Reading a Minibinder Against a Cytidyltransferase-like Domain, One Trial at a Time

The target is a cytidyltransferase-like domain-containing protein from Rhizopus, and the sequence used here may be one domain of it. The binder is a minibinder of 64 residues. The structures come from a structure prediction model, and each effect was worked out by comparing that model's interface scores, so everything below is computed, not measured.

Target sequence: MNTIVSTSYNLSPLSFDEPYQFPRHFLPDVMKDESKIPLVLVACGSFSPITYLHLRMFEMAQDHFKERNEFELLTGYYSPVSDYYMKEGLARAEHRVKMCQLAVETTSDWLMVDPWEARQTTYQRTAIVLDHFEHELNTVGGGILTASGERKKIRIMLLAGGDLIASFGHPGVWATEDVSGKDYNKWSNNS

Starting binder sequence: ERYYEIIVFLFFNGDDDDERPAIFEVRASRDDLDDDVFKRFFDFDDDNFLEGFRRFLERLRRRQ

Predicted starting complex, target first:
């Protein structure tokens, strides 16, 4: 494998020839409030290309967790899918990762793109991707340091979302189909 | 048994910057998160957004 080491952690070559490195440059060294639960958000998707609404979802999540004072939101990651996600018209993973990196560099001081999933030669289940973030953040990185010198395990949540008005005429109809799910405790039935 | 938490933001009108989305949290097992239907949930080029989300919720229900 031929590797050219870039001196800019926000600028990657158009190819995946460089060794993989888990991006950490916006992860703070120490959390601000040790009474809170340290939180990282992960958004998985094709991002072909990344759109304004993808960026807006992270902004809304940031506002949401400011209102919920039990969490300290540390950073967020985009995790673009590999080329083996079977979707018509999917741009090549190298280009999708670069587009995501350029988008977060121009609009954000707290979001990163993790190319691990995109670099794989097979489709990766979402559970495997989340296990990767768990490993990199909590095992390899050892969690996040507190002001008292302790380390805390970082809570990881998957960020999902979509646009309802573009998608259906009866918002309550599809919501009623989960009335018996015990692992789903905040969805309201409005049909 | 390992679970992951999912926070879901559903915009009624994604073009309306003043609208607050519907927000809810879901817990799902690792087995529930192994379906590519869920990844299509974020893809705004995919006309099957509602169907993808509906199938995901059905899978959570079937675990009972």
């Amino acid at each position: 494998m031929n590797t050219i080491v870039s001196t800019s952690y926000n600028l990657s070559p158009l190819s995946f020839d460089e060794p993989y490195q888990f991006p950490r440059h916006f992860l703070p060294d120490v959390m601000k409030d040790e009474s809170k639960i340290p939180l990282v958000l992960v958004a998985c998707g094709s991002f072909s290309p990344i759109t304004y609404l993808h960026l807006r979802m992270f902004e809304m999540a940031q506002d949401h967790f400011k209102e919920r004072n039990e969490f300290e939101l540390l950073t967020g990651y985009y995790s673009p899918v590999s080329d083996y996600y079977m979707k018509e018209g999917l741009a090549r993973a190298e280009h999708r990762v670069k587009m995501c990196q350029l988008a977060v560099e121009t609009t954000s001081d707290w979001l990163m793109v993790d190319p691990w999933e995109a670099r794989q030669t097979t489709y990766q289940r979402t559970a495997i991707v989340l296990d990767h973030f768990e490993h990199e953040l909590n095992t390899v990185g050892g969690g996040i340091l507190t002001a008292s010198g302790e380390r805390k395990k970082i809570r990881i949540m998957l960020l999902a979302g979509g646009d309802l008005i573009a998608s259906f005429g009866h918002p309550g109809v599809w919501a009623t189909e989960d009335v018996s799910g015990k692992d789903y405790n905040k969805w309201s039935n409005n049909s | 048994e390992r679970y992951y938490e999912i926070i879901v933001f559903l915009f009624f009108n994604g073009d309306d910057d003043d609208e607050r989305p519907a927000i809810f949290e879901v817990r799902a097992s690792r087995d529930d998160l192994d379906d590519d239907v869920f990844k299509r949930f974020f893809d705004f080029d995919d006309d099957n957004f509602l169907e993808g989300f509906r199938r995901f919720l059905e899978r959570l229900r079937r675990r009972q």

In the starting pose, the binder's first strand, residues 4 to 11, pairs backbone to backbone with the target's strand around Leu158 to Gly162. Ile7, Phe9 and Phe11 on that strand point into a greasy surface made by the target's Met57, Met60, Phe65 and Leu159. A long binder loop adds Phe42, near the target's His54 and Met57, and Lys39, which forms a salt bridge with the target's Glu117. The binder's first helix sits by the target's Arg125 and Ala127, while its second helix rests Leu50 and Phe53 on the target's Trp174. Substitutions are tried in pairs, each time on the best design so far, called the parent sequence.

Trial 1. Does L10M/F49H leave the binding affinity of the binder intact?

Result: Yes, predicted affinity is intact, and the parent sequence stays as it was. Position 10 is on the first strand, where Leu10 touches the target's Leu164; Met10 keeps that contact and adds Gly162. Position 49, on the second helix, loses its contacts with Gly162 and Leu164 when Phe becomes His. Met is also flexible and hydrophobic, which probably explains why position 10 tolerates it.

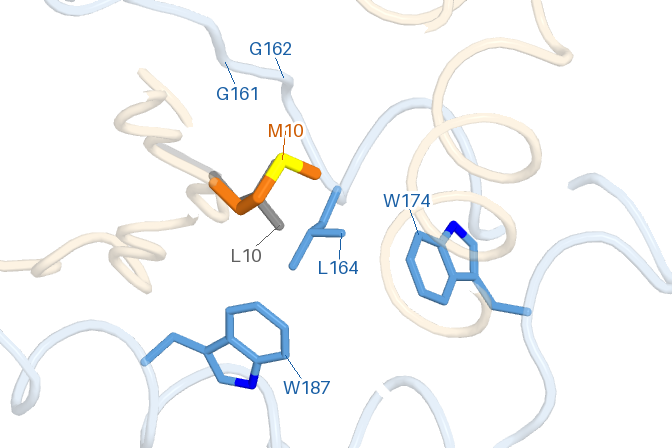
L10M in close-up, with the old side chain gray, the new one orange and the target's Gly161, Gly162, Leu164, Trp174 and Trp187 blue. In every panel, a dashed line is a polar contact in that particular model; only those that persist from model to model count as bonds in the text.

Trial 2. Could you kindly advise me whether L10I/D16E weakens or strengthens the grip of this binder on the target?

Result: Neither; the predicted grip is essentially unchanged, and the parent sequence is kept. Ile10 gives up Leu164 and only grazes Gly162. In the loop after the strand, Asp16 used its backbone to hydrogen-bond the target's Arg56; Glu16 lies against Tyr52 instead. Both changes conserve character, hydrophobic for hydrophobic and acid for acid, which may be why little is lost.

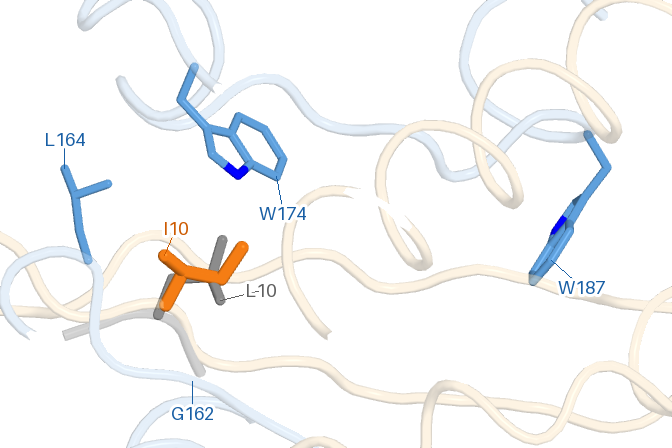
L10I in close-up, beside the target's Gly162, Leu164, Trp174 and Trp187.

Trial 3. Weaker or stronger: the binder with F11Y/D43E?

Result: Stronger, by a plain margin in the prediction, so both substitutions are carried forward. Phe11, at the end of the first strand, touches the target's Leu53, Arg56, Met57 and Met60. Tyr11 keeps only Met60 of these, along with the backbone pairing to Gly162 and Leu164. In the long loop, Glu43 retains Asp43's salt bridge with Lys87 and hydrogen bond to Ser46. The contact list doesn't explain the gain, and the pair leaves the credit unassigned.

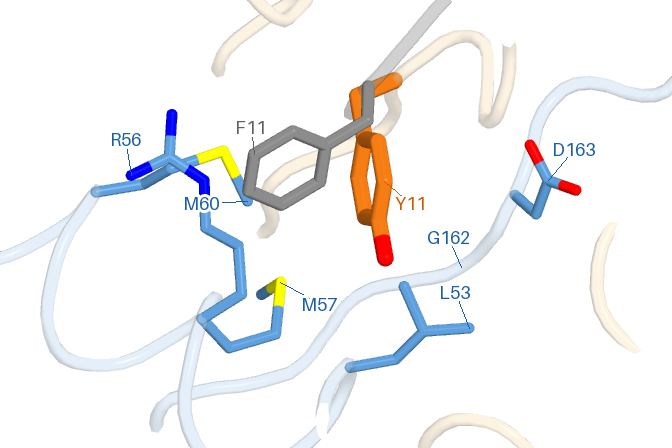
F11Y in close-up, with the target's Leu53, Arg56, Met57, Met60, Gly162 and Asp163.

Trial 4. How's binding affected by K39E/F49Y?

Result: Negatively, by a plain margin in the model; the parent sequence stands. Lys39, in the long loop, holds the target's Glu117 in a salt bridge and reaches Val81, Tyr85, Tyr123 and Thr126. Glu39 loses nearly all of this. Tyr49, on the second helix, gains a side-chain hydrogen bond to the backbone of Asp163. The likeliest cause is the reversed charge near Glu117, though F49Y is not tested alone.

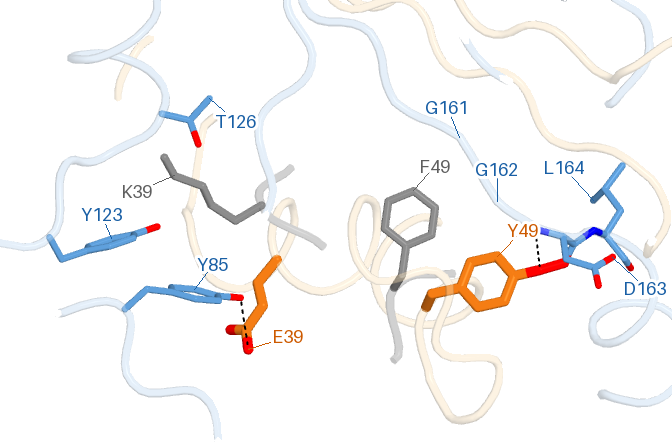
K39E and F49Y in close-up, with target residues including Tyr85, Tyr123, Thr126, Gly162 and Asp163.

Trial 5. Does I6M/D47V leave the binding affinity of the binder intact?

Result: Yes, affinity is predicted to be intact, and nothing is carried forward. Position 6, on the first strand, rests on the target's Leu158 as either Ile or Met. Position 47, in the loop before the second helix, had no steady partner as Asp; Val47 meets Ala166. One hydrophobic side chain standing in for another probably accounts for the calm at position 6.

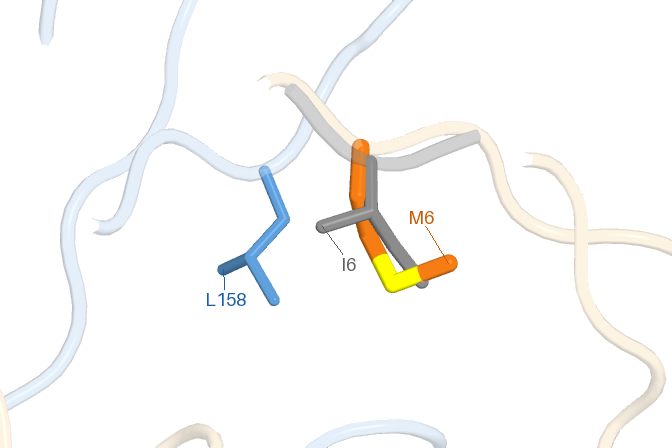
I6M in close-up, against the target's Leu158.

Trial 6. Could you kindly advise me whether F9I/L33V weakens or strengthens the grip of this binder on the target?

Result: It strengthens it, by a plain margin as predicted, and both substitutions join the parent sequence. Position 9 sits mid-strand: Ile9 keeps Phe9's contacts with the target's Met60, Ala61 and Leu159, gains Met57 and loses His64, with the backbone pairing unchanged. On the first helix, Val33 still touches Ala127 but no longer Thr126, while its neighbor Asp34 picks up a salt bridge with Arg125. A smaller, still greasy side chain seems to suit this surface, though the two effects can't be separated.

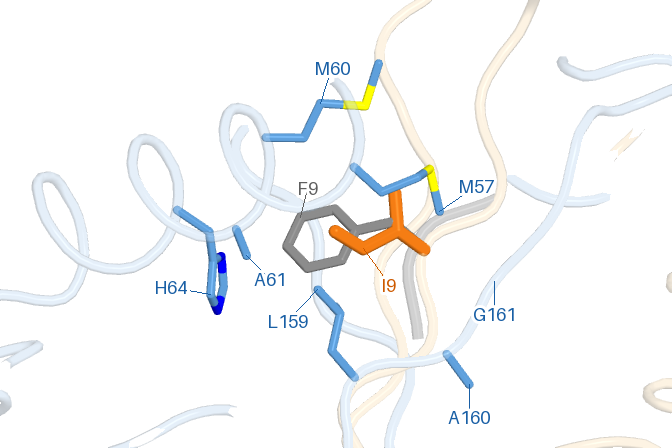
F9I in close-up, with target residues including Met57, Met60, Ala61, His64 and Leu159.

Trial 7. Weaker or stronger: the binder with V8I/F42M?

Result: Weaker, plainly so in the prediction; the parent sequence is unchanged. Ile8, on the first strand, makes less of the target's Ala160 than Val8 did. In the long loop, Phe42 lies on His54, whereas Met42 touches Phe47, Met57 and Ala160 and adds a backbone hydrogen bond to His54. More contacts with a worse outcome means the list does not explain this one.

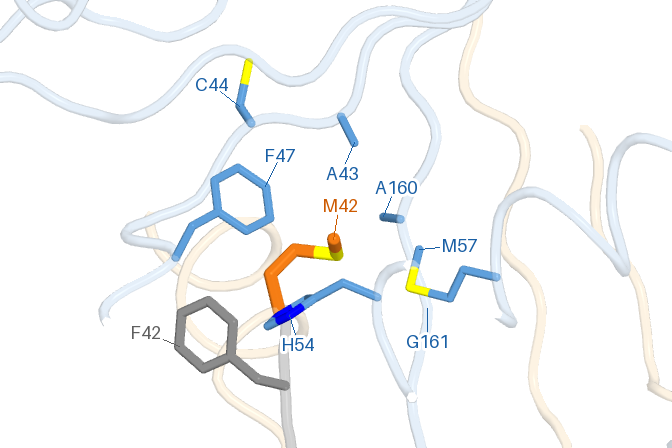
F42M in close-up, with target residues including Phe47, His54, Met57 and Ala160.

Trial 8. How's binding affected by D46S/L50D?

Result: Negatively, with a plain predicted loss, and the parent sequence holds. Leu50, on the second helix, nestles among the target's Leu164, Phe168 and Trp174; Asp50 touches only Ser167. Ser46, in the preceding loop, gains Ala166, where Asp46 had no steady contact. A charged side chain is a poor match for a greasy patch, which probably drives the loss.

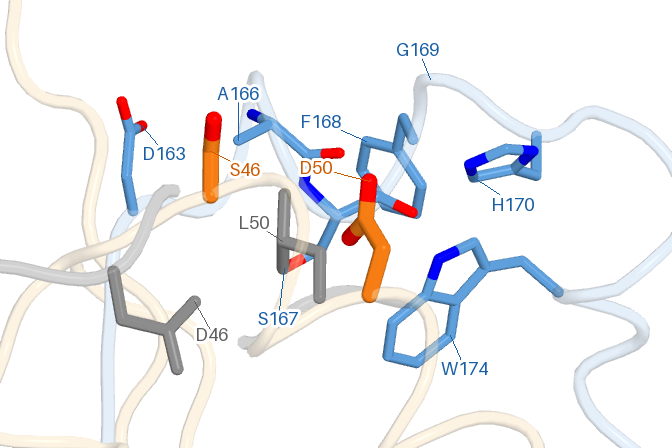
L50D and D46S in close-up, with target residues including Asp163, Ala166, Ser167, Phe168 and Trp174.

Trial 9. Does F42M/L50D leave the binding affinity of the binder intact?

Result: No, predicted affinity drops by a plain margin, so neither substitution is kept. Here Asp50 finds no steady partner at all, and the binder's pose shifts. Met42 makes the same contacts as in trial 7. Both substitutions have now appeared in two losing pairs, so neither can be blamed alone, but losing Leu50's hydrophobic contacts again fits the drop.

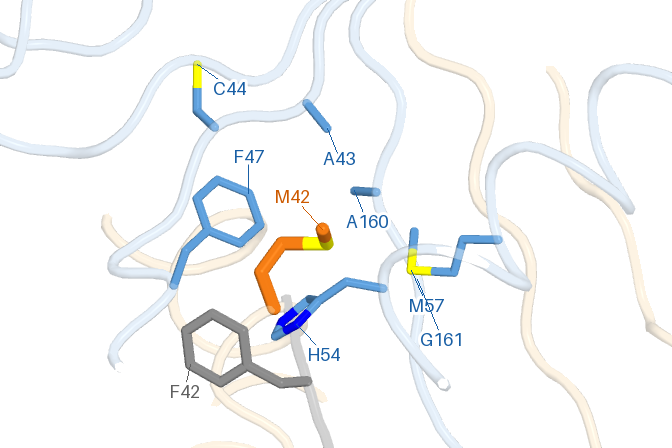
F42M in close-up within the F42M/L50D design, with target residues including Ala43, Phe47, His54, Met57 and Ala160.

Trial 10. Could you kindly advise me whether N13D/R61K weakens or strengthens the grip of this binder on the target?

Result: Neither; the grip is predicted to be about the same, and the parent sequence remains. Asn13, in the loop after the first strand, grazed the target's Asp163 and Leu164, and Asp13 grazes Ile165. Arg61, late in the second helix, brushed Asp178, Val179 and Tyr184, and Lys61 has no steady contact. Both positions had little to lose, which likely explains the result.

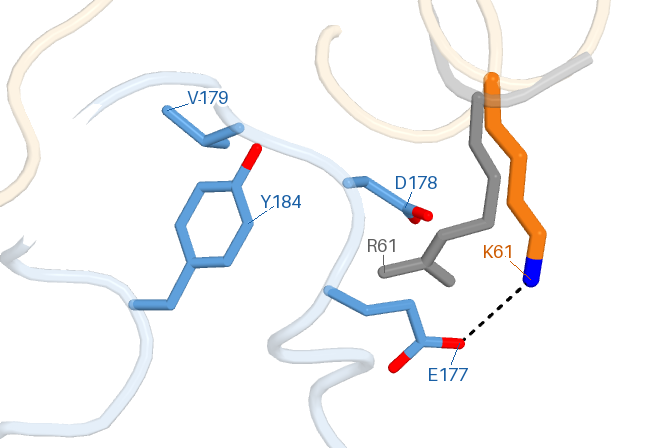
R61K in close-up, near the target's Glu177, Asp178, Val179 and Tyr184.

Trial 11. Weaker or stronger: the binder with F38V/E43W?

Result: Weaker, by a large predicted margin, and the parent sequence is retained. Both positions are in the long loop. Val38 keeps the target's Leu158 but loses Ala160, and Asp36 nearby loses Tyr85. Position 43 has no steady contact in the parent sequence's current pose, nor as Trp. The smaller side chain at 38 may cost some packing, but that hardly accounts for so large a fall.

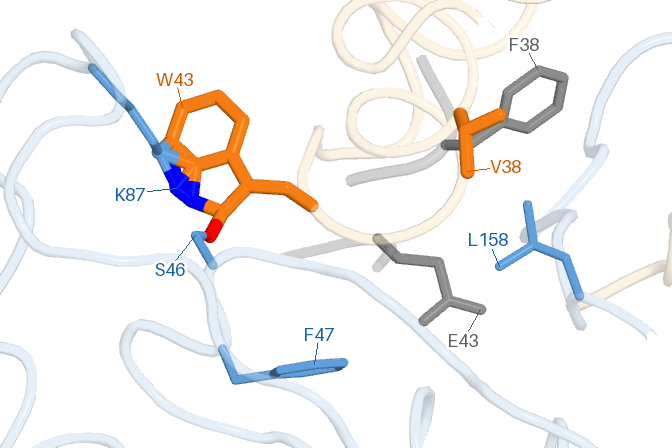
E43W and F38V in close-up, the old binder laid onto the new pose, with the target's Ser46, Phe47, Lys87 and Leu158.

Trial 12. How's binding affected by Y11F/L57V?

Result: Negatively, by a plain margin in the model, so Tyr11 and Leu57 stay. Phe11 gains the target's Met57 but loses Asp163, with Leu53, Met60 and the backbone pairing retained. On the second helix, Val57 barely reaches Tyr184, which Leu57 covered. The shorter side chain at 57 may contribute; the share owed to position 11 is unknown.

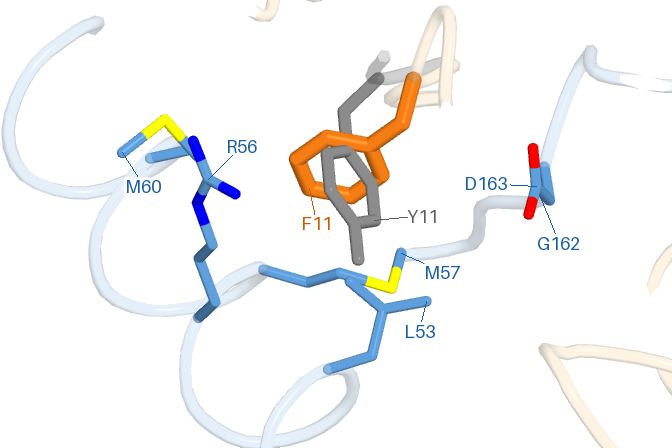
Y11F in close-up, with the target's Leu53, Arg56, Met57, Met60, Gly162 and Asp163.

Trial 13. Does I7F/V33S leave the binding affinity of the binder intact?

Result: No, predicted affinity drops by a large margin, and the parent sequence is untouched. Ile7, in the first strand, touches the target's Phe65, Met157 and Leu159, and Val33 on the first helix touches Ala127. With Phe7 and Ser33 the model can't settle on a trustworthy arrangement, so there are no new contacts to read. Phe's greater bulk at position 7 is one possible cause; Ser33's polarity is another.

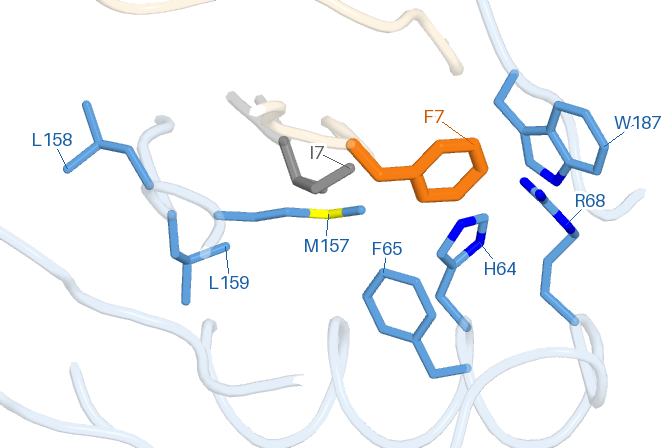
I7F in close-up, the variant laid onto the earlier design's pose, with target residues including His64, Phe65, Met157 and Leu159.

Trial 14. Could you kindly advise me whether V26H/L60H weakens or strengthens the grip of this binder on the target?

Result: It weakens it, plainly, in the prediction; the parent sequence carries on. Val26, on the second strand, rests on the target's Tyr184, while His26 just brushes Trp187. Leu60, on the second helix, had light contact with Asp183 and Tyr184, and His60 has none. Trading two hydrophobic side chains for more polar ones probably hurts here.

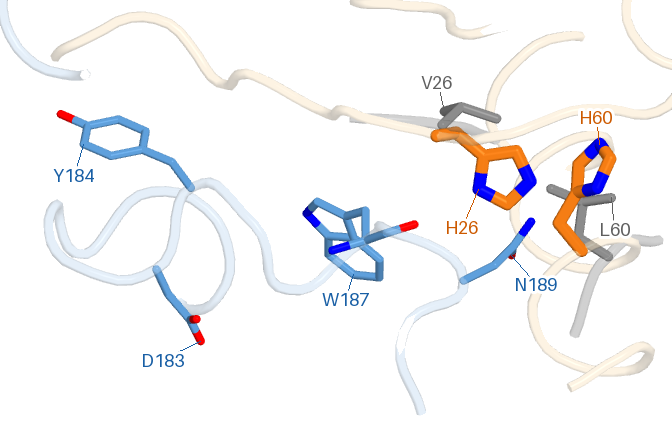
V26H and L60H in close-up, with the target's Asp183, Tyr184, Trp187 and Asn189.

Trial 15. Weaker or stronger: the binder with F24N/E43R?

Result: Weaker, by a large predicted margin, and neither substitution is adopted. Phe24, on the second strand, covers the target's Val179 and Lys186; Asn24 touches Asn185 instead. Arg43 gains a salt bridge with Glu117 and hydrogen bonds to Thr126 and the backbone of Gln124, yet the whole pose shifts. Losing Phe24's hydrophobic surface may matter more than Arg43's new bonds, though the pair can't settle it.

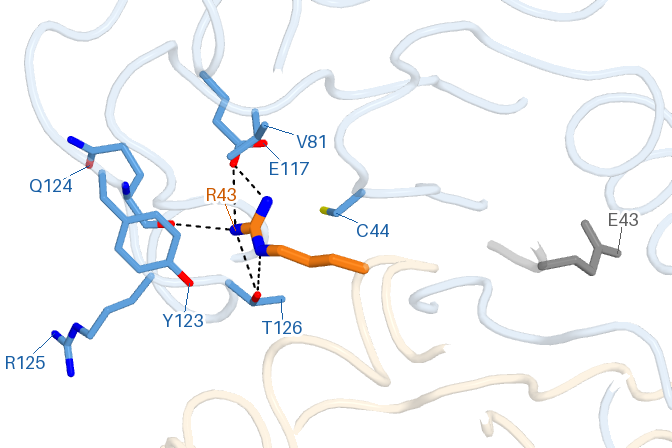
E43R in close-up, the old binder laid onto the new pose, with target residues including Cys44, Glu117, Tyr123, Gln124 and Thr126.

Trial 16. How's binding affected by I7Y/R30K?

Result: Negatively, with a large predicted loss, and the parent sequence stays. Tyr7 keeps the strand's backbone pairing and gains a hydrogen bond to the target's His64, but loses Leu159. On the first helix, Lys30 still touches Ala127 but drops Arg30's salt bridge with Asp131. That lost salt bridge may contribute, as may the bulkier side chain at position 7.

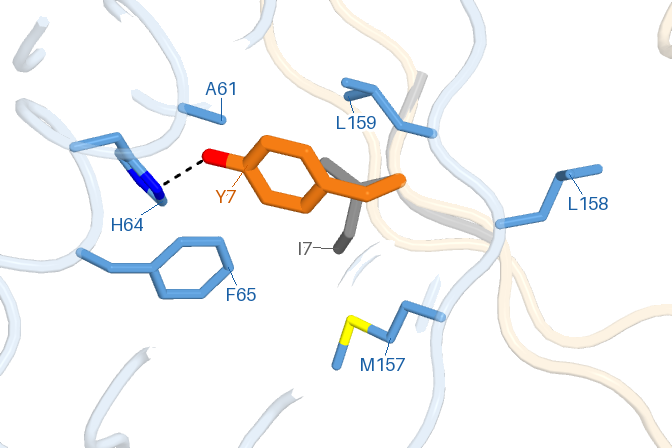
I7Y in close-up, with target residues including His64, Phe65, Met157, Leu158 and Leu159.

The overall best is therefore the sequence reached in trial 6, carrying F9I/F11Y/L33V/D43E. It is predicted to bind far better than the starting design.

Final binder sequence: ERYYEIIVILYFNGDDDDERPAIFEVRASRDDVDDDVFKRFFEFDDDNFLEGFRRFLERLRRRQ

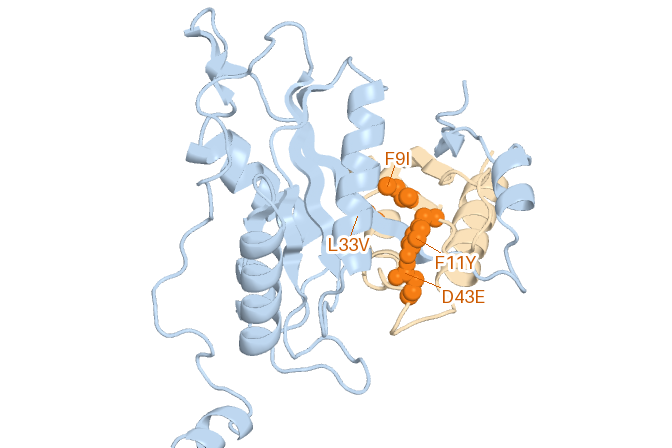
The whole final complex, target pale blue and binder pale orange, with the side chains that differ from the start as orange spheres.

What does this target want from a binder? The predictions favor a first strand that pairs with the target's Leu158 to Leu164 and carries compact hydrophobic side chains. Ile is the best choice seen at positions 7 and 9; Phe and Tyr at 7 both came with large losses, though always with a partner substitution. Position 10 accepts Leu, Met or Ile, and position 6 accepts Ile or Met. Tyr at 11 is favored over Phe in two trials, neither of which isolates it.

Around that strand, the predictions favor a positive charge at 39 to meet Glu117, and Leu at 50 to fill the greasy patch of Leu164, Phe168 and Trp174. An acid at either place is best avoided. Phe24, Val26, Phe38, Phe42 and Leu57 look worth keeping as hydrophobic side chains, with less certainty because each was changed only alongside another residue. At 43, Glu belongs to the best design, while Trp and Arg appeared in heavy losses. Positions 13 and 61, which scarcely touch the target, seem freer to vary. Extra contacts alone are a weak guide: Met42 and Arg43 both gained them in designs predicted to bind worse.